Designing a nanobody against Blautia Tad2

The target was a Thoeris anti-defense Tad2 family protein from an unclassified Blautia, possibly a single domain of it. Phages use Tad2 proteins to evade the bacterial Thoeris immune system.

Target sequence: MNIYNAVKQALQEKKVMYRREVAELLGCNIAVVIKPTNSYGCCVIETVRRMEGKWVVEKAGTLWNPTADDLQAEDWTSLE

The site combined a helical stretch, neighbouring strands and a few loop residues. The binder was a 117-residue nanobody, numbered here sequentially along the chain rather than by an antibody scheme.

Starting binder: QVQLVESGGGLVQAGGSLRLSCAASGIIIIDNVMAWYRQDPGKQRALVARIMDDGTINYDDSVKGRFTISRDNAKNTVHLQMNSLKPEDTAVYYCNAVLMDRATPYWGQGTQVTVSS

A model of the two together, with the target as the first chain:
């Protein structure tokens, strides 16, 4: 999905979003995800690690600055 | 600005060895995920080896025991030691970085590895 729909869905479902391309490059046990929000003047990046079948936040609070590629991408996906 | 510069490719006979290097600038490799991918003509890039930000290493099954990924943090360089090379290892090899604080991938220009029979 494009960034517009990914943000809309993530806000509605209280989920995070990520690029499929980036997820494929990181493998199945770690992810870098975007948390849409209006609270900080930009969206937030989180690093999450899969621990015993659950996603655990390892690092949070980094402010996300999208690239032009991120804005035009159609491989945005939601993650719980 | 982030740059990844590969070197060390070339032509080698089967059974031989090569050492690929990826010199990084604009990032610190220890904080990020670094990897080597290969691309065959007409195919998508495929993972060869990955070293995670926490030091965890993954290899494609076809290269386990023959290839070794490593980091030289003082030189900000990632290496791929390629031993017991086979003709099927012939490909363009790409260095990849995923910047964990930006969720952004970067790629090198690629280096040709050719293994003759």

Every structure and binding verdict below came from computation, with none measured by experiment.

At the start, binder Tyr37, Val98, Pro105 and Trp107 gathered around Leu25 of the target helix, while Val33, Val98 and Met100 touched target Leu26. Binder Met52, Met100 and Ala103 covered target strand residues Ile30 and Val32. Binder Asp53 and Asp54 formed salt bridges with target Arg49. Each mutant was made from, and compared with, the best design so far, called the parent.

The R50Y mutant looked like a large step backward in predicted binding. Binder Arg50, in CDR2, had hydrogen-bonded to the backbone of target Leu25, and with tyrosine no reliable complex could be modelled. A rigid ring probably could not reproduce the reach and geometry of arginine. The starting design remained the parent.

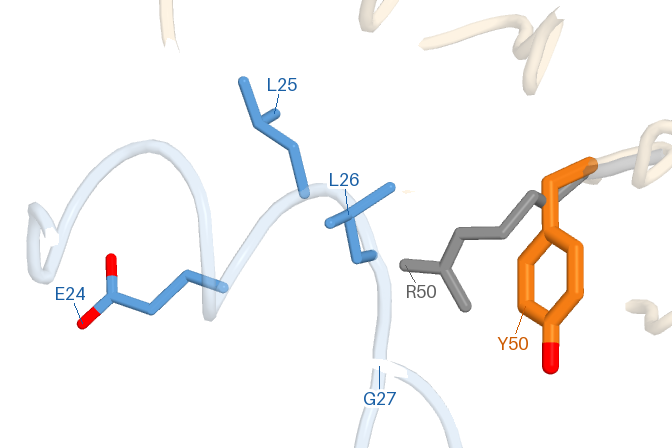
R50Y laid onto the parent's pose near target Glu24, Leu25, Leu26 and Gly27, with the old side chain gray, the new one orange and target residues blue. Only one of the repeated predictions is pictured each time, with dashes for its possible hydrogen bonds; the text follows the consensus of the predictions, so the two can differ.

M100L, in CDR3, rendered the binder more potent than the parent in the predictions. Leucine lay against target Leu26, Ile30 and Val32, just as methionine had, so the contacts alone did not explain the gain. A branched, less flexible side chain may have suited this hydrophobic patch better. The change was carried forward.

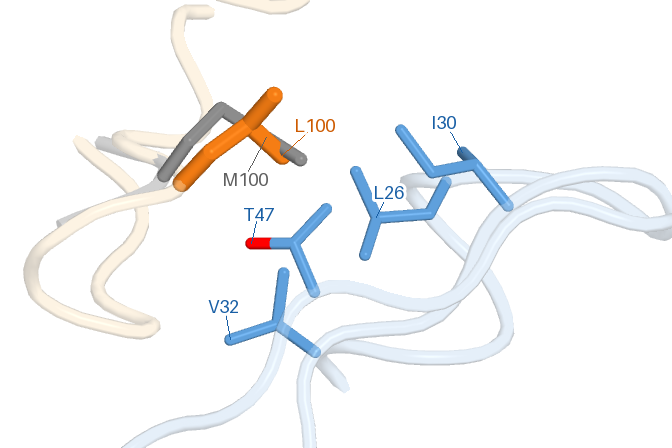
M100L beside target Leu26, Ile30, Val32 and Thr47.

With R50Y on this new parent, predicted binding deteriorated sharply. Here binder Arg50 had rested on target Leu26 as well as bonding to the Leu25 backbone. Tyrosine again left the placement of the binder uncertain, and arginine stayed.

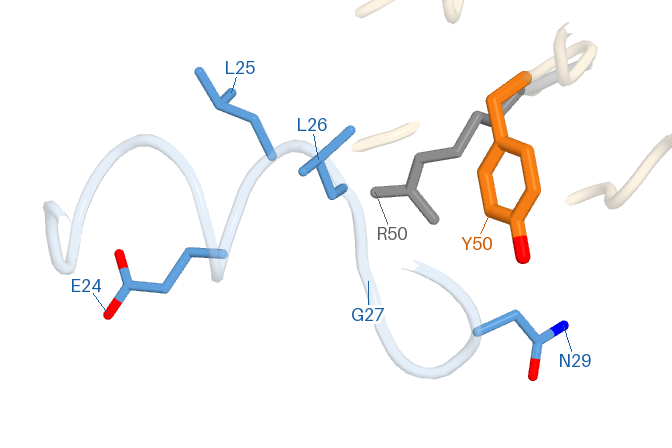
R50Y near target Glu24, Leu25, Leu26, Gly27 and Asn29.

Swapping in D54Y, in CDR2, was predicted to leave the binder about as good as the parent. Aspartate had both touched target Arg49 and formed a salt bridge with it. Tyrosine kept the touch and traded the salt bridge for a hydrogen bond to target Glu58, apparently an even exchange. The parent was retained.

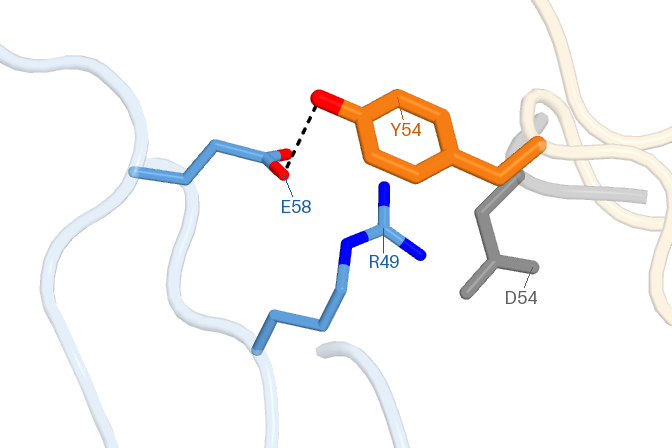
D54Y with target Arg49 and Glu58.

Of the parent and the A103F mutant, the better predicted binder was the parent, by far. In CDR3, alanine had touched only target Val32, whereas phenylalanine also reached target Tyr18, Arg19, Val22, Ile34, Trp64 and Trp76. Binder Leu100 gained a backbone hydrogen bond to target Thr47 but left Val32, and binder Asp54 no longer lay against Arg49. The ring seemed to win its many contacts by disturbing its neighbours.

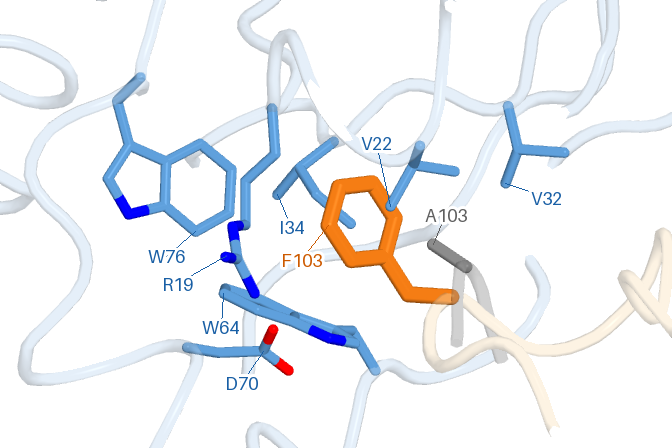
A103F among target Arg19, Val22, Val32, Ile34, Trp64, Asp70 and Trp76.

The V98S mutant, also in CDR3, looked like a major setback in the model. Valine had bridged target Leu25 and Leu26, but serine touched only Leu26. Binder Met52 lost target Ile30 and binder Asp54 lost its salt bridge, and new contacts elsewhere, including binder Thr104 bonding to target Thr67, did not compensate. A small polar group was probably a poor partner for the leucines.

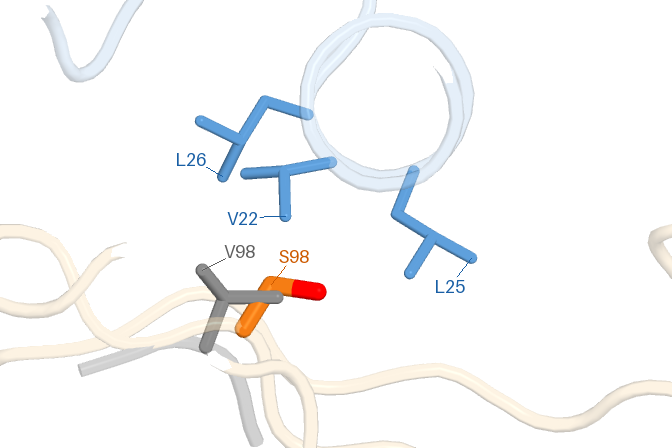
V98S beside target Val22, Leu25 and Leu26.

D54W rendered the binder less potent, according to the prediction. Tryptophan gave up the salt bridge, lay against target Arg49 and Glu58, and hydrogen-bonded to Glu58. Tyrosine had made nearly the same trade without penalty, so the lost charge could hardly be the whole reason. The larger ring may have fitted less comfortably.

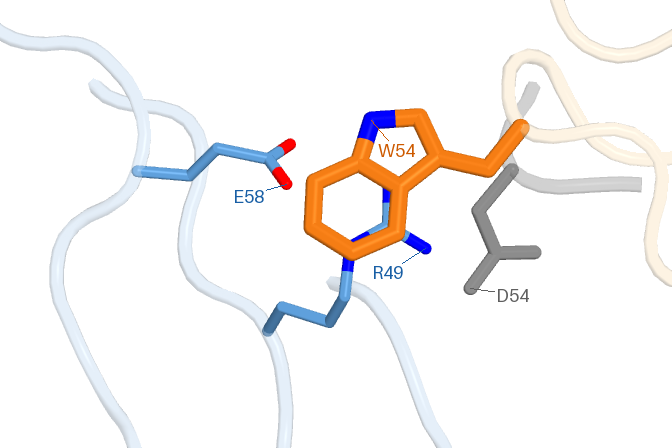
D54W with target Arg49 and Glu58.

With P105Y, in CDR3, computed binding improved over the parent. Proline had rested on target Val22 and Leu25. Tyrosine kept both and extended along the helix to target Glu21, packing against it and forming a hydrogen bond. A ring with a polar tip plausibly suited a surface where hydrophobic residues adjoined an acid. Meanwhile, binder Asp101 gained a salt bridge with target Lys59, and binder Ala103 moved from target Val32 to Ile45. This mutant became the parent.

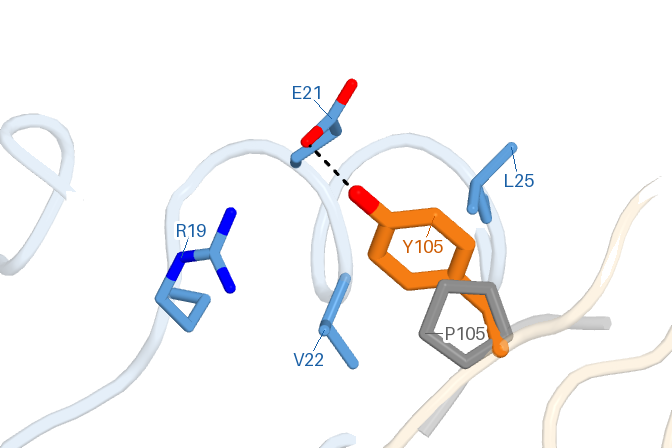
P105Y beside target Arg19, Glu21, Val22 and Leu25.

Swapping in D101S left a weaker predicted binder. This CDR3 position lost its salt bridge to target Lys59, and serine only grazed target Ile45. Binder Ala103 returned from Ile45 to Val32, and the backbone of binder Arg102 bonded to target Trp64. That bond apparently did not make up for the charge pair, and aspartate stayed.

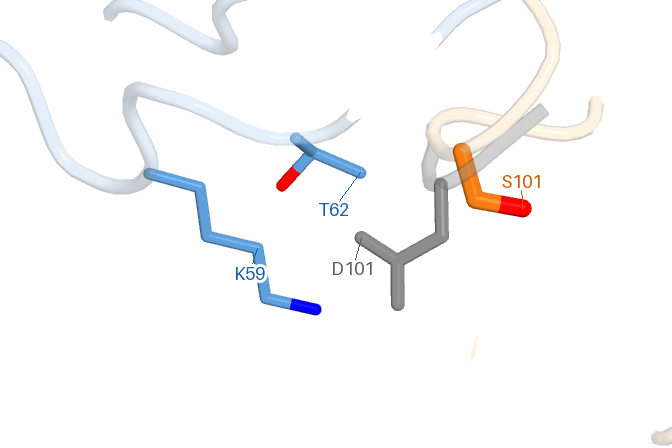
D101S near target Lys59 and Thr62.

Between the parent and V33M, in CDR1, the predictions strongly favored the parent. Methionine touched target Leu26 as valine had, and binder Arg102 gained a backbone bond to target Trp64. However, binder Arg50 lost target Leu26, binder Asp101 lost Lys59, and binder Ala103 lost Ile45. The longer side chain may have crowded a snug spot.

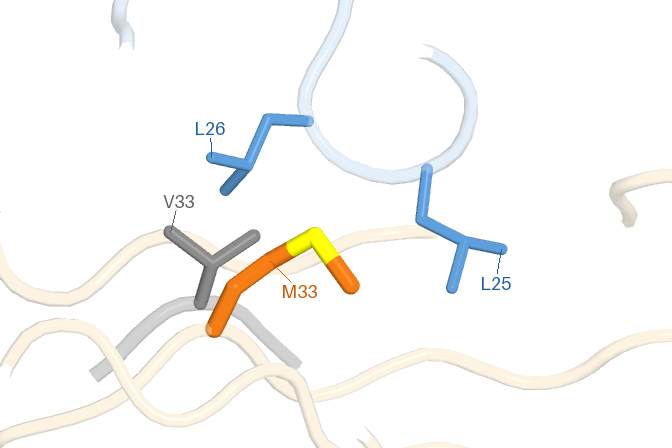
V33M beside target Leu25 and Leu26.

The Y105V mutant looked like a step backward in computed binding. Valine reached only target Leu25, giving up Val22 and all contact with Glu21. The binder's Asp101 salt bridge and its Arg50 contact with Leu26 also went, and Ala103 slipped back to target Val32. This suggested that tyrosine both covered the helix and helped position CDR3.

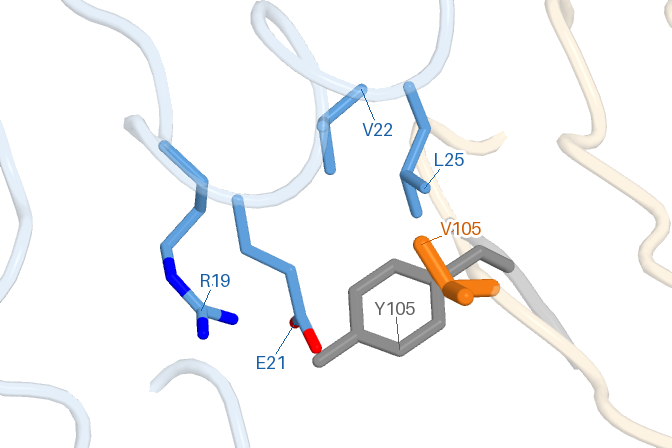
Y105V near target Arg19, Glu21, Val22 and Leu25.

V98E was predicted to render the binder far less potent. Where valine had sat against target Leu25 and Leu26, glutamate yielded no trustworthy model of the complex. Burying a charge among leucines would be costly, and together with the serine result this pointed to a need for a nonpolar side chain.

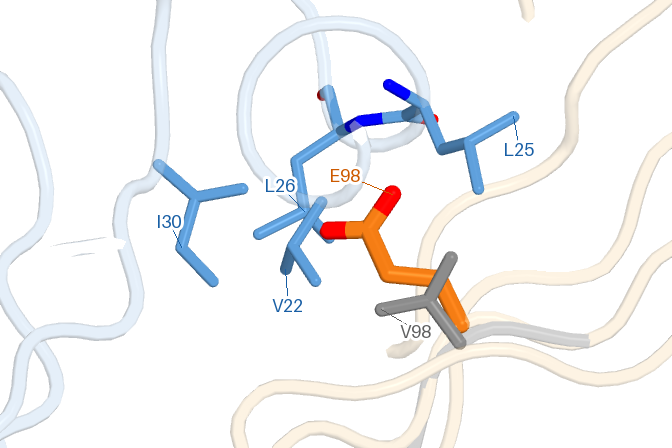
V98E laid onto the parent's pose near target Val22, Leu25, Leu26 and Ile30.

With D101G, modelled binding fell steeply. Glycine could not pair with target Lys59 and scarcely met Ile45, while binder Arg50 and Ala103 lost target Leu26 and Ile45, respectively. Added loop flexibility may have compounded the loss of charge.

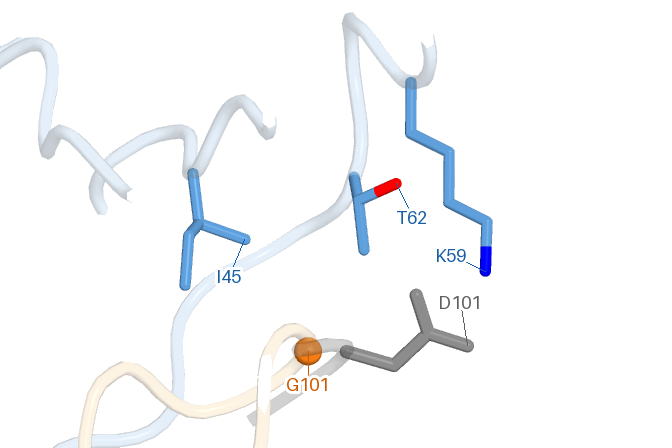
D101G near target Ile45, Lys59 and Thr62.

Swapping in A103Q left a much weaker binder in the predictions. In place of alanine's contact with target Ile45, glutamine bonded to the backbone of target Arg19 and lay against Arg19, Val22, Val32 and Trp76. As with phenylalanine, binder Leu100 gained a backbone bond to target Thr47 and left Val32, and here the Asp101 salt bridge broke too. Similar trouble from an aromatic and a polar residue suggested that size was the problem.

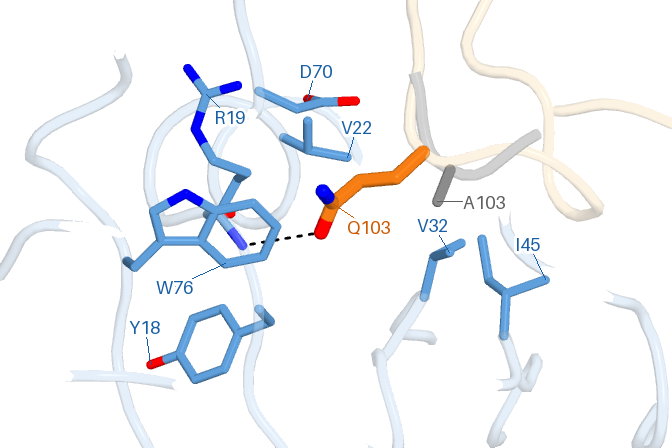
A103Q among target Tyr18, Arg19, Val22, Val32, Ile45, Asp70 and Trp76.

Of the parent and the D101T mutant, the parent was expected to bind far better. Threonine brushed target Ile45 and offered no charge to Lys59. Binder Arg50 lost target Leu26, and binder Ala103 exchanged Ile45 for Val32. Serine, glycine and threonine had all forfeited the salt bridge, a likely common cause, though the contacts did not clearly explain why serine cost less.

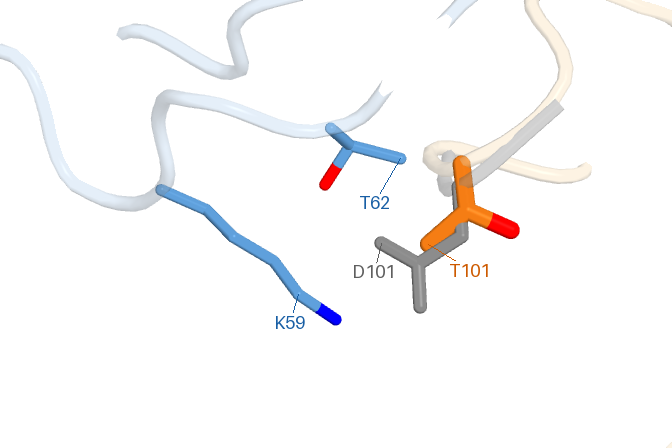
D101T near target Lys59 and Thr62.

The N96Y mutant, at the base of CDR3, looked like a large loss in predicted binding. Both asparagine and tyrosine touched target Leu25, but with tyrosine, binder Trp107 lost Leu25 and binder Arg50 lost Leu26. The ring probably displaced residues that already enclosed the helix.

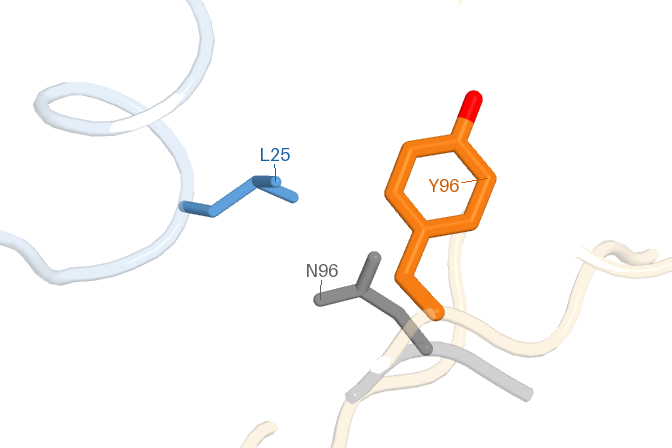
N96Y against target Leu25.

M52L, in CDR2, rendered the binder more potent in the model. Leucine rested on target Ile30, as methionine had, and the only other difference was that binder Leu100 no longer touched target Leu26. The contacts did not account for the gain, although a more compact hydrophobic side chain may have fitted better. The change was carried forward.

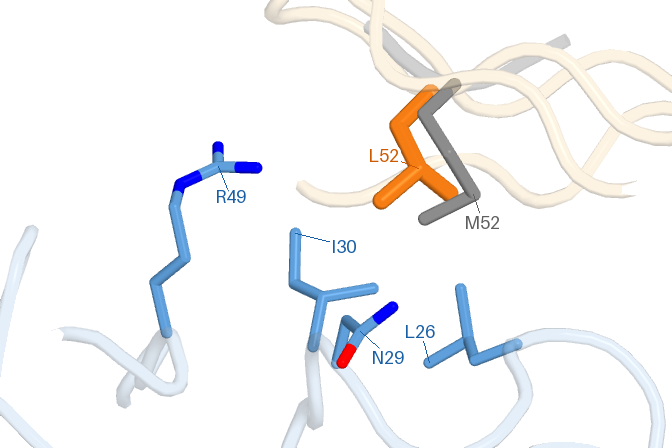
M52L near target Leu26, Asn29, Ile30 and Arg49.

With V33W, predicted binding deteriorated greatly. Tryptophan left target Leu26 for Ile30, Ala31, Val32 and Thr47, and the whole binder shifted. Binder Tyr37 and Arg45 found new contacts on the target helix and binder Asp53 paired with target Lys59, but binder Arg50 lost its backbone hydrogen bond and its hold on Leu26, and binder Leu52 lost Ile30. As with methionine, the position seemed unable to take extra bulk, and valine stayed.

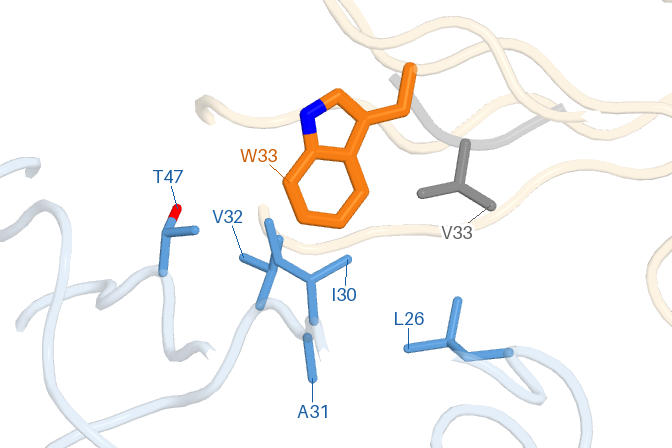
V33W among target Leu26, Ile30, Ala31, Val32 and Thr47.

The best design overall carried M100L, P105Y and M52L. It was predicted to bind far better than the starting nanobody, with a confidently modelled interface.

Final binder: QVQLVESGGGLVQAGGSLRLSCAASGIIIIDNVMAWYRQDPGKQRALVARILDDGTINYDDSVKGRFTISRDNAKNTVHLQMNSLKPEDTAVYYCNAVLLDRATYYWGQGTQVTVSS

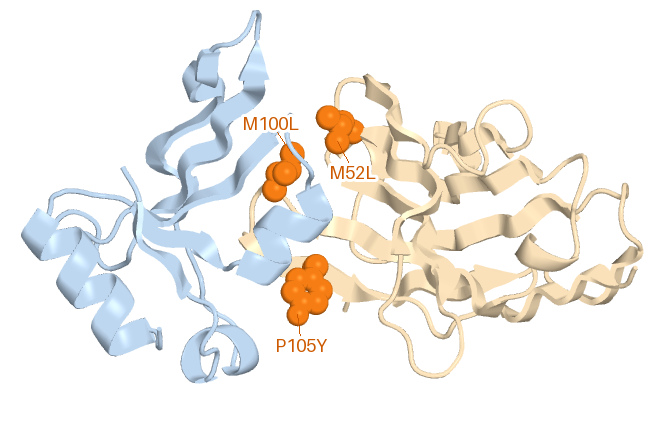
The final complex, with the target pale blue, the binder pale orange and the side chains that differ from the start as orange spheres.

Overall, the predictions favored close nonpolar cover of target Leu25, Leu26, Ile30 and Val32. In the binder, that meant valines at 33 and 98, leucines at 52 and 100, and a small alanine at 103, with framework Tyr37 and Trp107 flanking target Leu25. They also favored binder Arg50 bonding to the Leu25 backbone, and Tyr105 lying along the helix to reach target Glu21.

Among the charged residues, binder Asp53 and Asp54 paired with target Arg49, although position 54 tolerated tyrosine. Binder Asp101 outperformed every neutral replacement tried, even though its salt bridge to target Lys59 was not among the final model's contacts. The changes to avoid, by these predictions, were added bulk at binder positions 33, 96 and 103, polarity or charge at 98, tyrosine at 50, tryptophan at 54 and a short side chain at 105. Extra contacts were no advantage when they came at the expense of the existing fit.